# Antibody Fv variants against a Brevibacillus response regulator

The target is a response regulator from Brevibacillus, with a CheY-like receiver domain and a winged-helix DNA-binding domain; the sequence used here may cover only one of them. Response regulators are the output half of bacterial two-component signalling, and many of them control transcription.

Target sequence: MNSTVDNMKISLGEDCYLDIEQEVIVKDGMERALSRTMFKVLRYLAEKMGEERTPTELIRRGWGKNSTIQKDALYVVIKRIRERLEDDPSKPQCLVSNYGKGYVLYPRKKKKALSK

The binder is an antibody Fv, a heavy chain variable domain (HC) paired with a light chain variable domain (LC).

Starting binder sequence: VH: DVQLQESGPSLVKPSQTLSLTCSVTGDSITDHGWSWIRKFPGNRLEYMGYVGYDGKAGYNPSLKSRISITRDTSKNQYYLDLNSVTTEDTATYYCANGSLKYWGQGTLVTVSA VL: DIVLTQSPATLSVTPGNSVSLSCRASQSVGMAFHWYQQKSHESPRLLIKAALLRESGIPSRFSGSGSGTDFTLSINSVETEDFGMYFCQQSYGPIYTFGGGTKLEIK

Predicted complex (target, then binder):
């Protein structure tokens, strides 16, 4: 990929990346659509992978500086991102929440493939 | 950049309360998490707990009945109180941000009669 | 409690040689795993975050690998400034834990 195309993709770990132009997750070669809000939140997390982001920060990125949006709306967005990103959304390994500290995005690590 | 500085007594008597202050400069403590860590003689590190972005705290279960972590956003400071100390609480105490990227310099606290 | 077991406890090395430090978690921590260096009379310094990601300003001779329960810090061509203590840390739960440390010393 040339440098211009490289700026259009953010790695999310093994066989997983965020396509900035198309606003999709590409995971194991399959595109997974993101809403505009999901894309904004995920992009912000991915730009500083490994760093904690608070609910307030994520709400501002997803919905703008308007403070009327409640955390419940963020929790729905996080759940929907996990459904597209995680190998098991009920046991998140990439988009992890730590109560009181915020959310962190970790790189995806594939489990070893079993021999056929 | 964020800077953290511990302050407080270097000597505390057994059964008393150890009280430390972390002063934060370079950023507001509001909407972030903040931690206390200690290092015992022999180089063992222990995560003591945190005060979260909402002002609520979480504590290491080994310290739960004795520890309090609070903050004062108007002073840009957060605090450690450790009750009923013994000589086993002698350690270097560090404040740090939530992700443990930025650390204070550490302050040695000796618990001795 | 997630126990992190570091090995070896002490590692003696001649500058210029390469080393690997090991840390094993008592349960999976995914990629919520970090490496620190602490030199005498200094605070811990973050080297590697999220198992793999070198922190800004950390020399490229430091690298991390692993996931889940088994993690490795590699130092290619050790320099004299690299001697000191190395700690692993997990952030999977809200109450973090540290490994017991590996002392890297001159042979």
């Amino acid at each position: 990929m040339n440098s211009t195309v490289d700026n259009m993709k953010i790695s999310l770990g093994e066989d997983c990346y965020l396509d900035i132009e198309q606003e999709v997750i590409v995971k194991d070669g399959m595109e997974r659509a993101l809403s505009r809000t999901m894309f904004k939140v995920l992009r912000y997390l991915a730009e500083k992978m490994g760093e904690e982001r608070t609910p307030t920060e994520l709400i501002r990125r997803g919905w703008g500086k308007n403070s009327t949006i409640q955390k419940d709306a963020l929790y729905v967005v996080i759940k929907r991102i996990r459904e597209r990103l995680e190998d098991d959304p009920s046991k998140p390994q990439c988009l992890v929440s730590n109560y009181g500290k915020g959310y962190v995005l970790y790189p995806r690590k594939k489990k070893k493939a079993l021999s056929k | 950049d964020v800077q953290l500085q511990e302050s407080g007594p270097s000597l505390v008597k057994p059964s008393q309360t150890l009280s430390l202050t972390c002063s934060v400069t370079g950023d507001s403590i509001t909407d972030h998490g903040w931690s206390w860590i200690r290092k015992f003689p022999g180089n063992r590190l222990e995560y003591m707990g945190y005060v979260g972005y909402d002002g609520k705290a979480g504590y290491n279960p080994s310290l739960k009945s004795r520890i309090s972590i609070t903050r004062d956003t108007s002073k840009n400071q957060y605090y450690l109180d450790l009750n009923s100390v013994t000589t086993e609480d002698t350690a270097t105490y560090y404040c740090a941000n939530g992700s443990l990227k930025y650390w204070g310099q550490g302050t040695l606290v000796t618990v001795s009669a | 409690d997630i126990v992190l077991t570091q090995s070896p406890a002490t590692l003696s090395v001649t500058p210029g040689n390469s080393v690997s430090l090991s840390c094993r978690a008592s349960q999976s921590v995914g990629m919520a795993f970090h490496w620190y260096q602490q030199k005498s009379h200094e605070s811990p310094r973050l080297l590697i975050k999220a198992a793999l990601l070198r922190e800004s300003g950390i020399p490229s001779r430091f690298s991390g690998s692993g996931s889940g329960t088994d993690f490795t810090l590699s130092i290619n061509s050790v320099e004299t400034e690299d001697f000191g203590m190395y700690f692993c840390q997990q952030s999977y739960g809200p109450i973090y834990t540290f490994g017991g440390g590996t002392k890297l010393e001159i042979k």

Residues are numbered sequentially along each chain as shown, not by an antibody numbering scheme. Every statement about better or worse binding rests on a computed estimate of the interface, and the structures are modelled too; nothing here is measured.

## The site on the target

The starting binder covers a patch built from several segments of the target. An acidic stretch contains M49, E51 and E52, with T54 and P55 just after it. A second segment runs through Y99, G100 and K101. Near the C-terminus, Y106, P107 and K109 form a third. The site therefore offers acids, lysines, an exposed tyrosine and some greasy surface. HC mostly covers the first two segments, while LC reaches across all three.

Each variant below is compared with the parent sequence, meaning the best design so far. A variant becomes the new parent only if it ranks better.

## CDR-H2 over T54, P55 and the Y99–K101 segment

The first variant carries two mutations, HC Y50V and HC Y53S. In the parent sequence, Y50 hydrogen-bonds to the backbone of target Y99 and lies against target K101. Y53 covers T54, P55, G100 and K101, and its backbone pairs with that of G100. The double variant is expected to reduce affinity strongly, so the parent stays. The model finds no reliable placement for it, leaving no new contacts to read. Losing two aromatic rings at once is a likely cause, but the two mutations can't be separated.

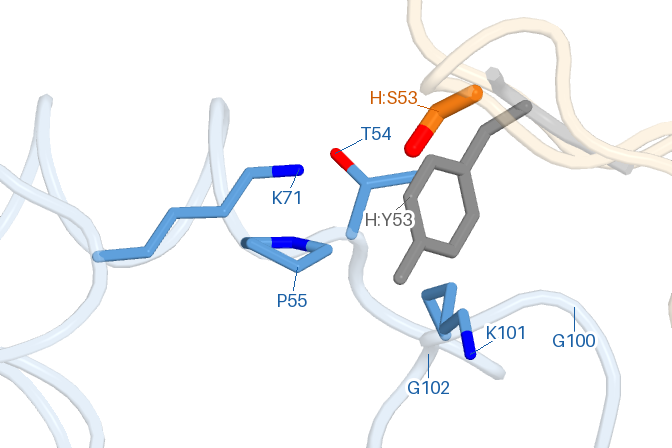
Close-up of HC Y53S near target T54, P55, K71, G100 and K101, with the old side chain in gray, the new one in orange and the target's residues in blue. Dashes in these pictures mark polar contacts in a single prediction; the description keeps to bonds found in a majority of the models.

The next variant is HC G52N. G52 lies between the two tyrosines and makes only slight contact with target G100. Asparagine brings a larger, polar side chain. This variant ranks far worse, and the parent sequence is kept. Again the modelled pose is unreliable; the added bulk may not fit in this background.

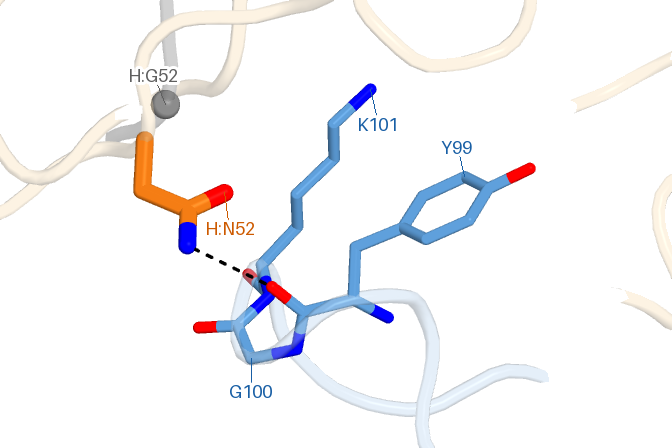
Close-up of HC G52N near target Y99, G100 and K101.

## CDR-L1 and CDR-L2 around Y106

Here LC M31G and LC A50F are made together. M31 rests on Y106, P107 and K109 of the target, and the small A50 sits against Y106. One mutation strips away a side chain while the other adds a large ring. The pair is expected to reduce affinity by a wide margin and is not carried forward. No dependable pose emerges. Lost greasy contact at 31 and crowding at 50 are both plausible reasons, and this variant can't say which matters.

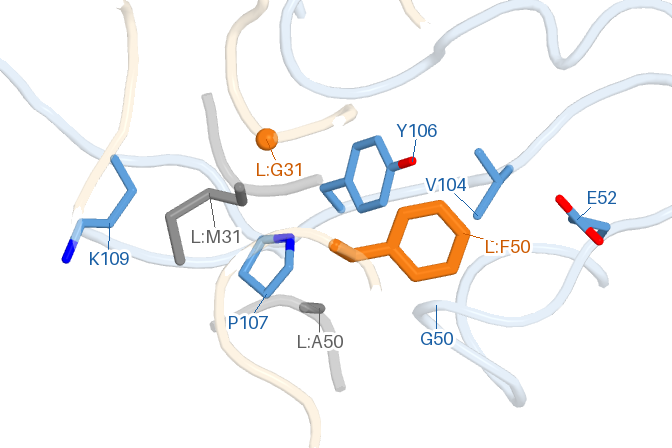
Close-up of LC M31G and LC A50F near target Y106, P107 and K109.

## HC loops over the acidic stretch and its neighbors

HC D31Y and HC Y53E come as a pair. D31, in CDR-H1, only grazes target T54 and T56, while Y53 has the broad contacts described above. The variant ranks far worse, and the parent sequence is unchanged. Its placement is too uncertain to give contacts. Glutamate has no ring to cover T54 and P55, which may contribute, though the part played by D31Y is unknown.

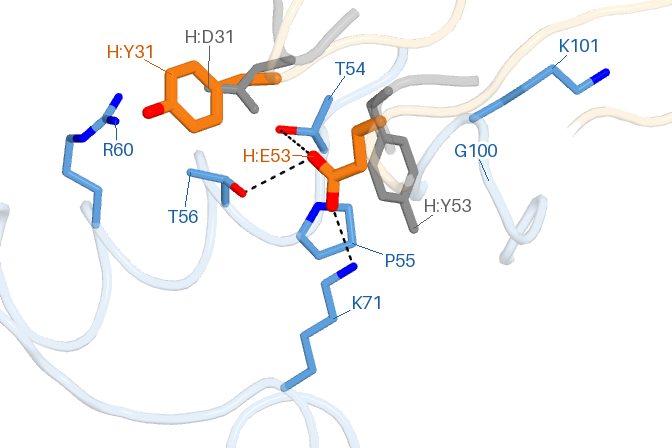
Close-up of HC D31Y and HC Y53E near target T54, P55, T56, R60 and K101.

In CDR-H3, HC S99T is a much smaller change. S99 sits against target E52, and threonine keeps the hydroxyl while adding one methyl group. Even so, a large loss of affinity is predicted, and S99 stays. With no trustworthy pose, the reason is open; since the hydroxyl is retained, the extra bulk is the likelier problem.

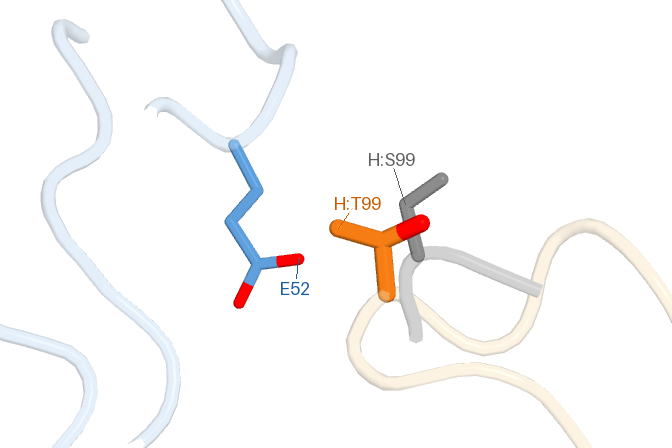
Close-up of HC S99T near target E52.

HC Y50P tests position 50 alone. The parent's tyrosine bonds to the backbone of target Y99 and covers K101. Proline ranks far worse there, and the mutation is dropped. The modelled complex is not reliable enough to show what replaces those contacts. Proline offers neither an aromatic ring nor a hydroxyl, which probably explains at least part of the loss.

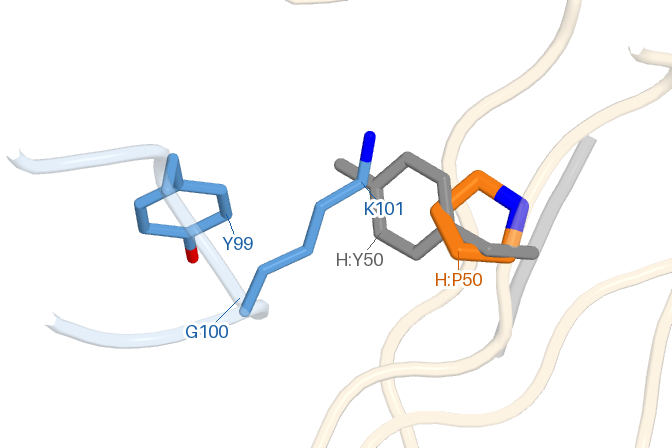
Close-up of HC Y50P near target Y99, G100 and K101.

The next variant joins HC Y53F to HC D54V. The first removes only the hydroxyl from Y53; the second replaces an acid that lightly touches target Y99. Together they are expected to reduce affinity strongly, leaving the parent in place. This time contacts can be read. F53 still covers P55, G100 and K101 and keeps its backbone pairing with G100, but loses T54. V54 makes slight contact with K71 instead of Y99. Both mutations remove polar character, yet the modest change in contacts doesn't explain so large a drop.

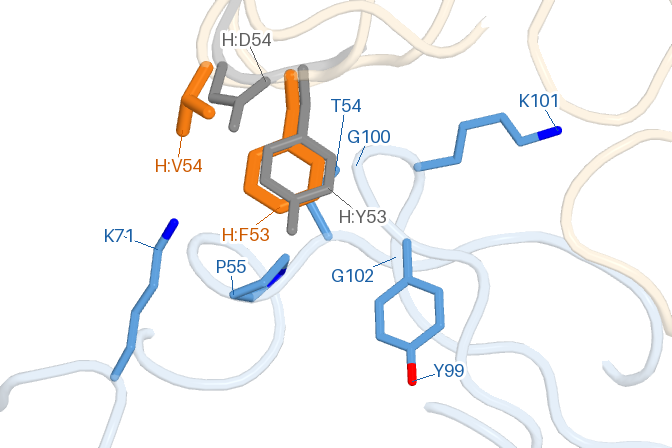
Close-up of HC Y53F and HC D54V near target T54, P55, K71, Y99, G100 and K101.

## CDR-L3 and its neighbor CDR-H3

LC Y92S replaces a large aromatic side chain at the tip of CDR-L3, where Y92 just brushes target Q93 and N98. The variant ranks better and becomes the parent sequence. S92 itself has no lasting contact with the target. Elsewhere, HC D31 now rests on T56, while HC Y50 loses its hydrogen bond to Y99 and LC E55 comes near E51, which has the same charge. These shifts don't clearly explain the gain; perhaps a bulky ring with little to touch is simply no asset here.

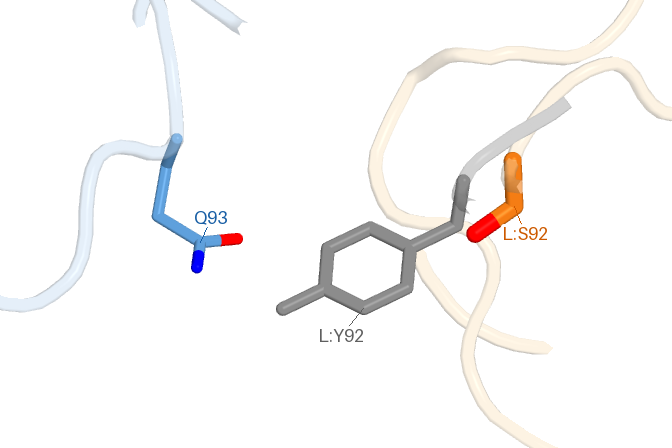
Close-up of LC Y92S near target Q93.

HC K101A and LC Y96R follow as a pair. The binder's K101 forms a salt bridge with target E51. LC Y96 hydrogen-bonds to target E52 and K101 and also lies against that lysine. The double variant is expected to reduce affinity strongly, and neither mutation is kept. A101 no longer reaches the target. R96 gains a salt bridge with E52 but sits near target K101, which is also positive. HC Y50 recovers its bond to the Y99 backbone and HC Y53 bonds to K71, while LC P94 loses its backbone hydrogen bond to target K101. The lost salt bridge and the new repulsion both fit the result, but their shares can't be told apart.

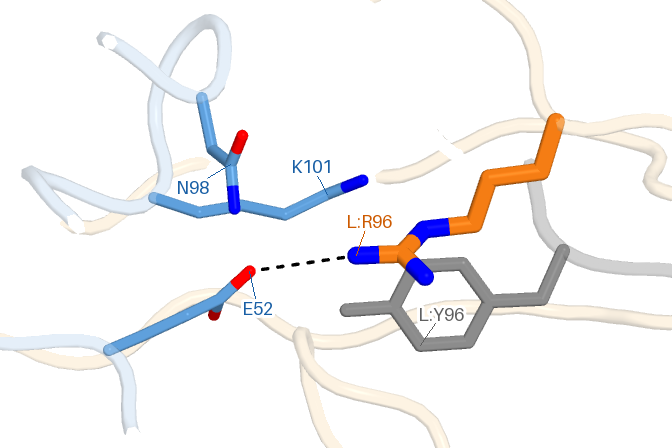
Close-up of LC Y96R near target E52, N98 and K101.

LC G93D puts an acid beside the serine now at 92. G93 has no steady contact with the target. The variant ranks about level with the parent, which is retained. D93 doesn't settle against the target either, so a near-neutral result is unsurprising.

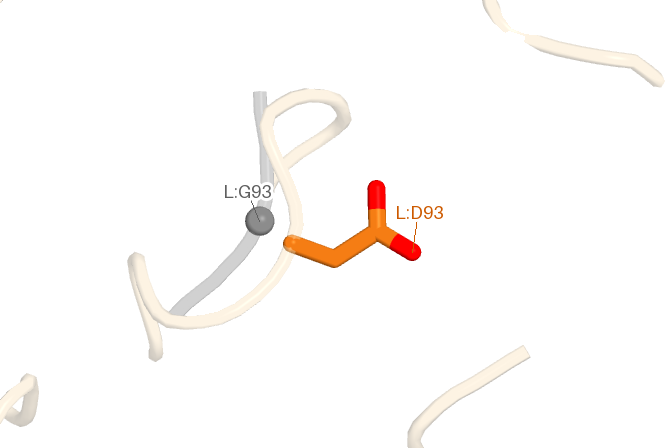
Close-up of LC G93D, with no target residue close enough to be drawn.

With LC S91D, an acid replaces a small polar residue that hydrogen-bonds to target Y106. The predicted effect is a large loss of affinity, and S91 remains. The pose can't be trusted, so the fate of that bond is unknown. Aspartate is both larger and charged, and either property may be unwelcome beside Y106.

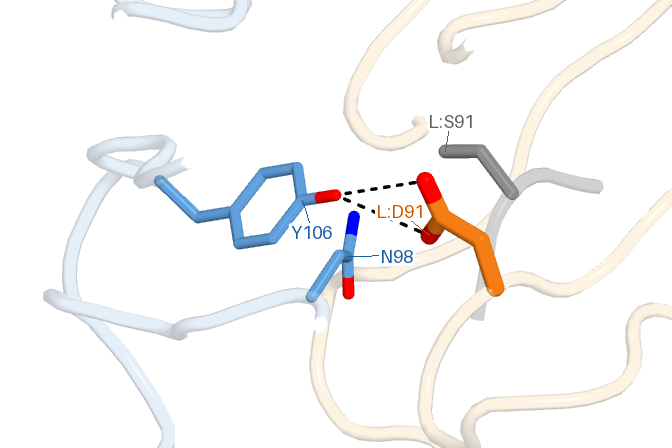
Close-up of LC S91D near target N98 and Y106.

## The rim: CDR-L2, CDR-H1 and CDR-L3

LC A50F returns, now without M31G and in the parent that carries S92. A50 still rests against target Y106. On its own the mutation ranks far worse, and alanine is kept. The model again gives no firm placement. Crowding by the large ring is the simplest reading, and M31G is evidently not needed for a severe loss.

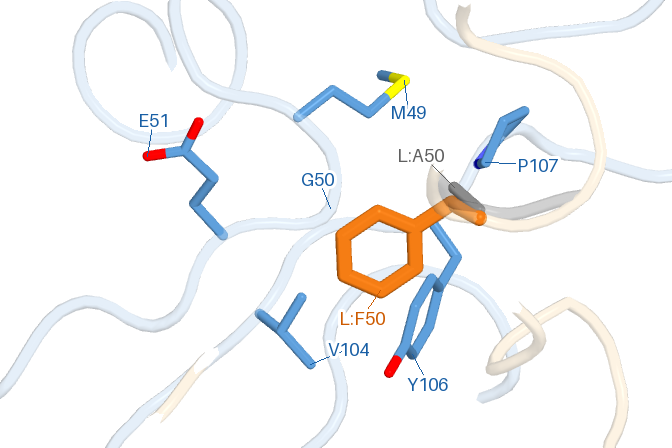
Close-up of LC A50F laid onto the earlier design's pose, near target M49, E51, Y106 and P107.

HC D31E lengthens an acidic side chain without changing its charge. In this parent, the backbone of D31 hydrogen-bonds to target T54 and the residue rests on T56. The swap is expected to leave affinity about the same, and D31 stays. E31 keeps the backbone bond and gains a salt bridge with R60, but no longer rests on T56. One contact may roughly offset the other.

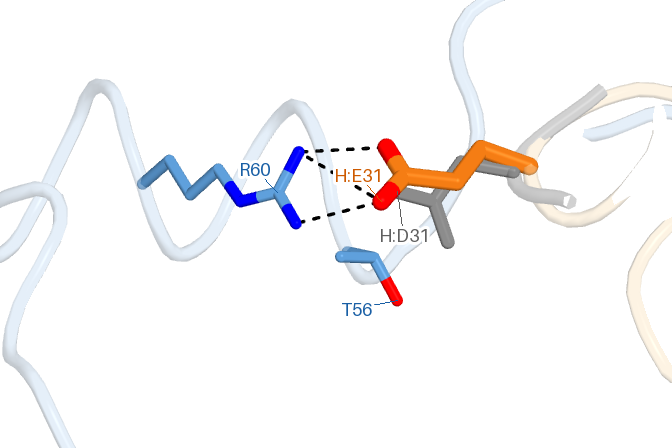
Close-up of HC D31E near target T56 and R60.

LC P94E introduces an acid where proline makes a backbone hydrogen bond to target K101. This variant ranks better, and E94 enters the parent sequence. Its listed contact is now with target Y99, and the backbone bond to K101 is absent from this model. A negative charge may suit the area around that lysine, although no salt bridge is seen.

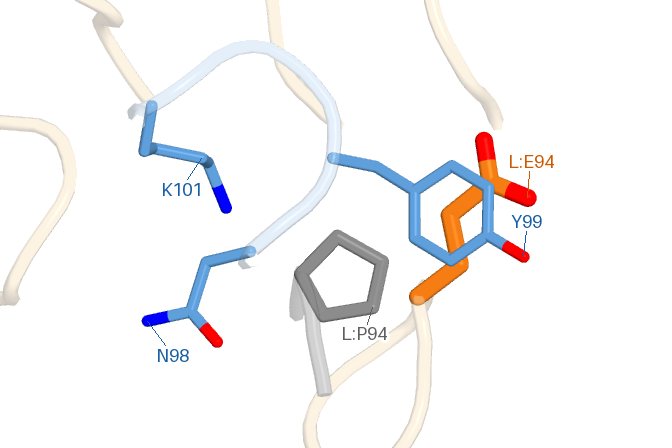
Close-up of LC P94E near target N98, Y99 and K101.

## CDR-H2 with CDR-L2, and CDR-H3

HC G52N now appears together with LC L52I. HC G52 has only slight contact with target G100, and LC L52 has equally little with P107. The pair is expected to enhance affinity, and both mutations are carried forward. N52 hydrogen-bonds to the backbone of G100 and covers target K101, while I52 rests on P107. Nearby, HC H32 gains a hydrogen bond to E57, and HC Y53 bonds to K71 but gives up its backbone pairing with G100. HC Y47 loses its bond to K101, and HC Y50 its contact with Y99. The new polar contact of N52 is a plausible help. Since G52N alone ranks far worse in the starting sequence, its benefit may depend on L52I or on the altered CDR-L3.

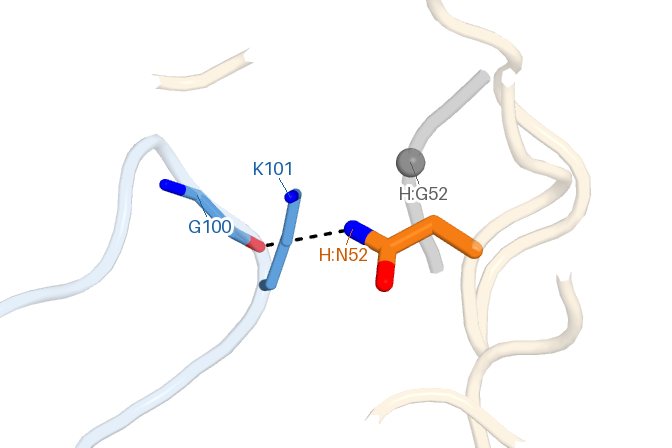
Close-up of HC G52N near target G100 and K101.

HC Y53L tests position 53 by itself. Y53 now covers T54 and P55 and hydrogen-bonds to K71. Leucine ranks far worse, so the tyrosine stays. L53 lies on P55, G100 and K101 and restores the backbone pairing with G100, but the bond to K71 is gone. HC D31 also loses its contacts with T54, T56 and R60. Leucine has neither ring nor hydroxyl, which probably matters.

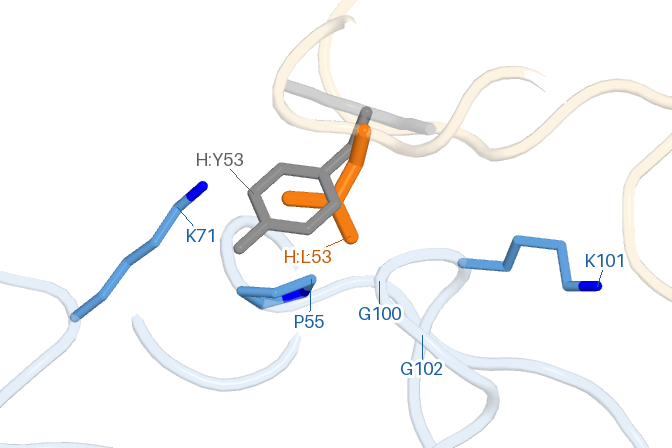
Close-up of HC Y53L, with the old binder laid onto the new pose, near target P55, K71, G100 and K101.

HC S99R replaces a small residue that rests on target E51 and hydrogen-bonds to the backbone of E52. A strong reduction in affinity is predicted, and the parent is unchanged. R99 does form a salt bridge with E51, but HC K101 loses its own, and LC K49 no longer bonds to the backbone of M49. The new charge pair seems to replace an existing one rather than add to it.

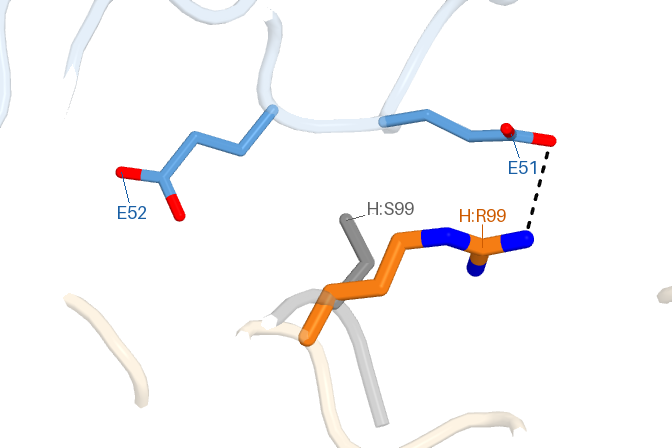
Close-up of HC S99R near target E51 and E52.

## The resulting complex

The best design is the parent that carries LC Y92S, LC P94E, HC G52N and LC L52I. It is predicted to bind far better than the starting sequence, and its modelled interface is confident.

Final binder sequence: VH: DVQLQESGPSLVKPSQTLSLTCSVTGDSITDHGWSWIRKFPGNRLEYMGYVNYDGKAGYNPSLKSRISITRDTSKNQYYLDLNSVTTEDTATYYCANGSLKYWGQGTLVTVSA VL: DIVLTQSPATLSVTPGNSVSLSCRASQSVGMAFHWYQQKSHESPRLLIKAAILRESGIPSRFSGSGSGTDFTLSINSVETEDFGMYFCQQSSGEIYTFGGGTKLEIK

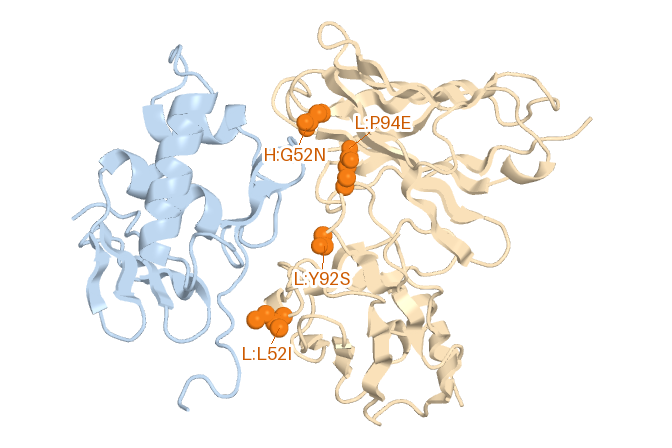
The whole final complex, with the target in pale blue, the binder in pale orange and the side chains that differ from the start as orange spheres.

## What this target wants from a binder

The predictions favor keeping tyrosine at HC 50 and 53. Proline at 50 and leucine at 53 each rank far worse alone, and the other replacements tried there fail in pairs. The hydrogen bond from Y50 to the Y99 backbone is not essential, since the final model lacks it.

HC 99 should stay serine: both threonine and arginine cost a great deal. HC 31 accepts either acid, near T54, T56 and R60; tyrosine there was tried only alongside Y53E. Asparagine at HC 52 can bond to the G100 backbone, but its value appears to depend on the surrounding sequence.

On LC, position 50 calls for a small side chain against Y106, and 91 for a small, uncharged one. M31 covers Y106 and P107, though its own importance is not isolated. Serine is preferred to tyrosine at 92, 93 tolerates an acid, and glutamate is preferred to proline at 94. Isoleucine at 52 touches P107, but its contribution is not separated from that of HC G52N.

The acids E51 and E52 favor a positive partner such as HC K101, while target K101 is a poor neighbor for another positive charge. It is safest to keep HC K101 and LC Y96 together, because they were only changed as a pair. Above all, avoid adding bulk at the tight positions or trading away the CDR-H2 tyrosines.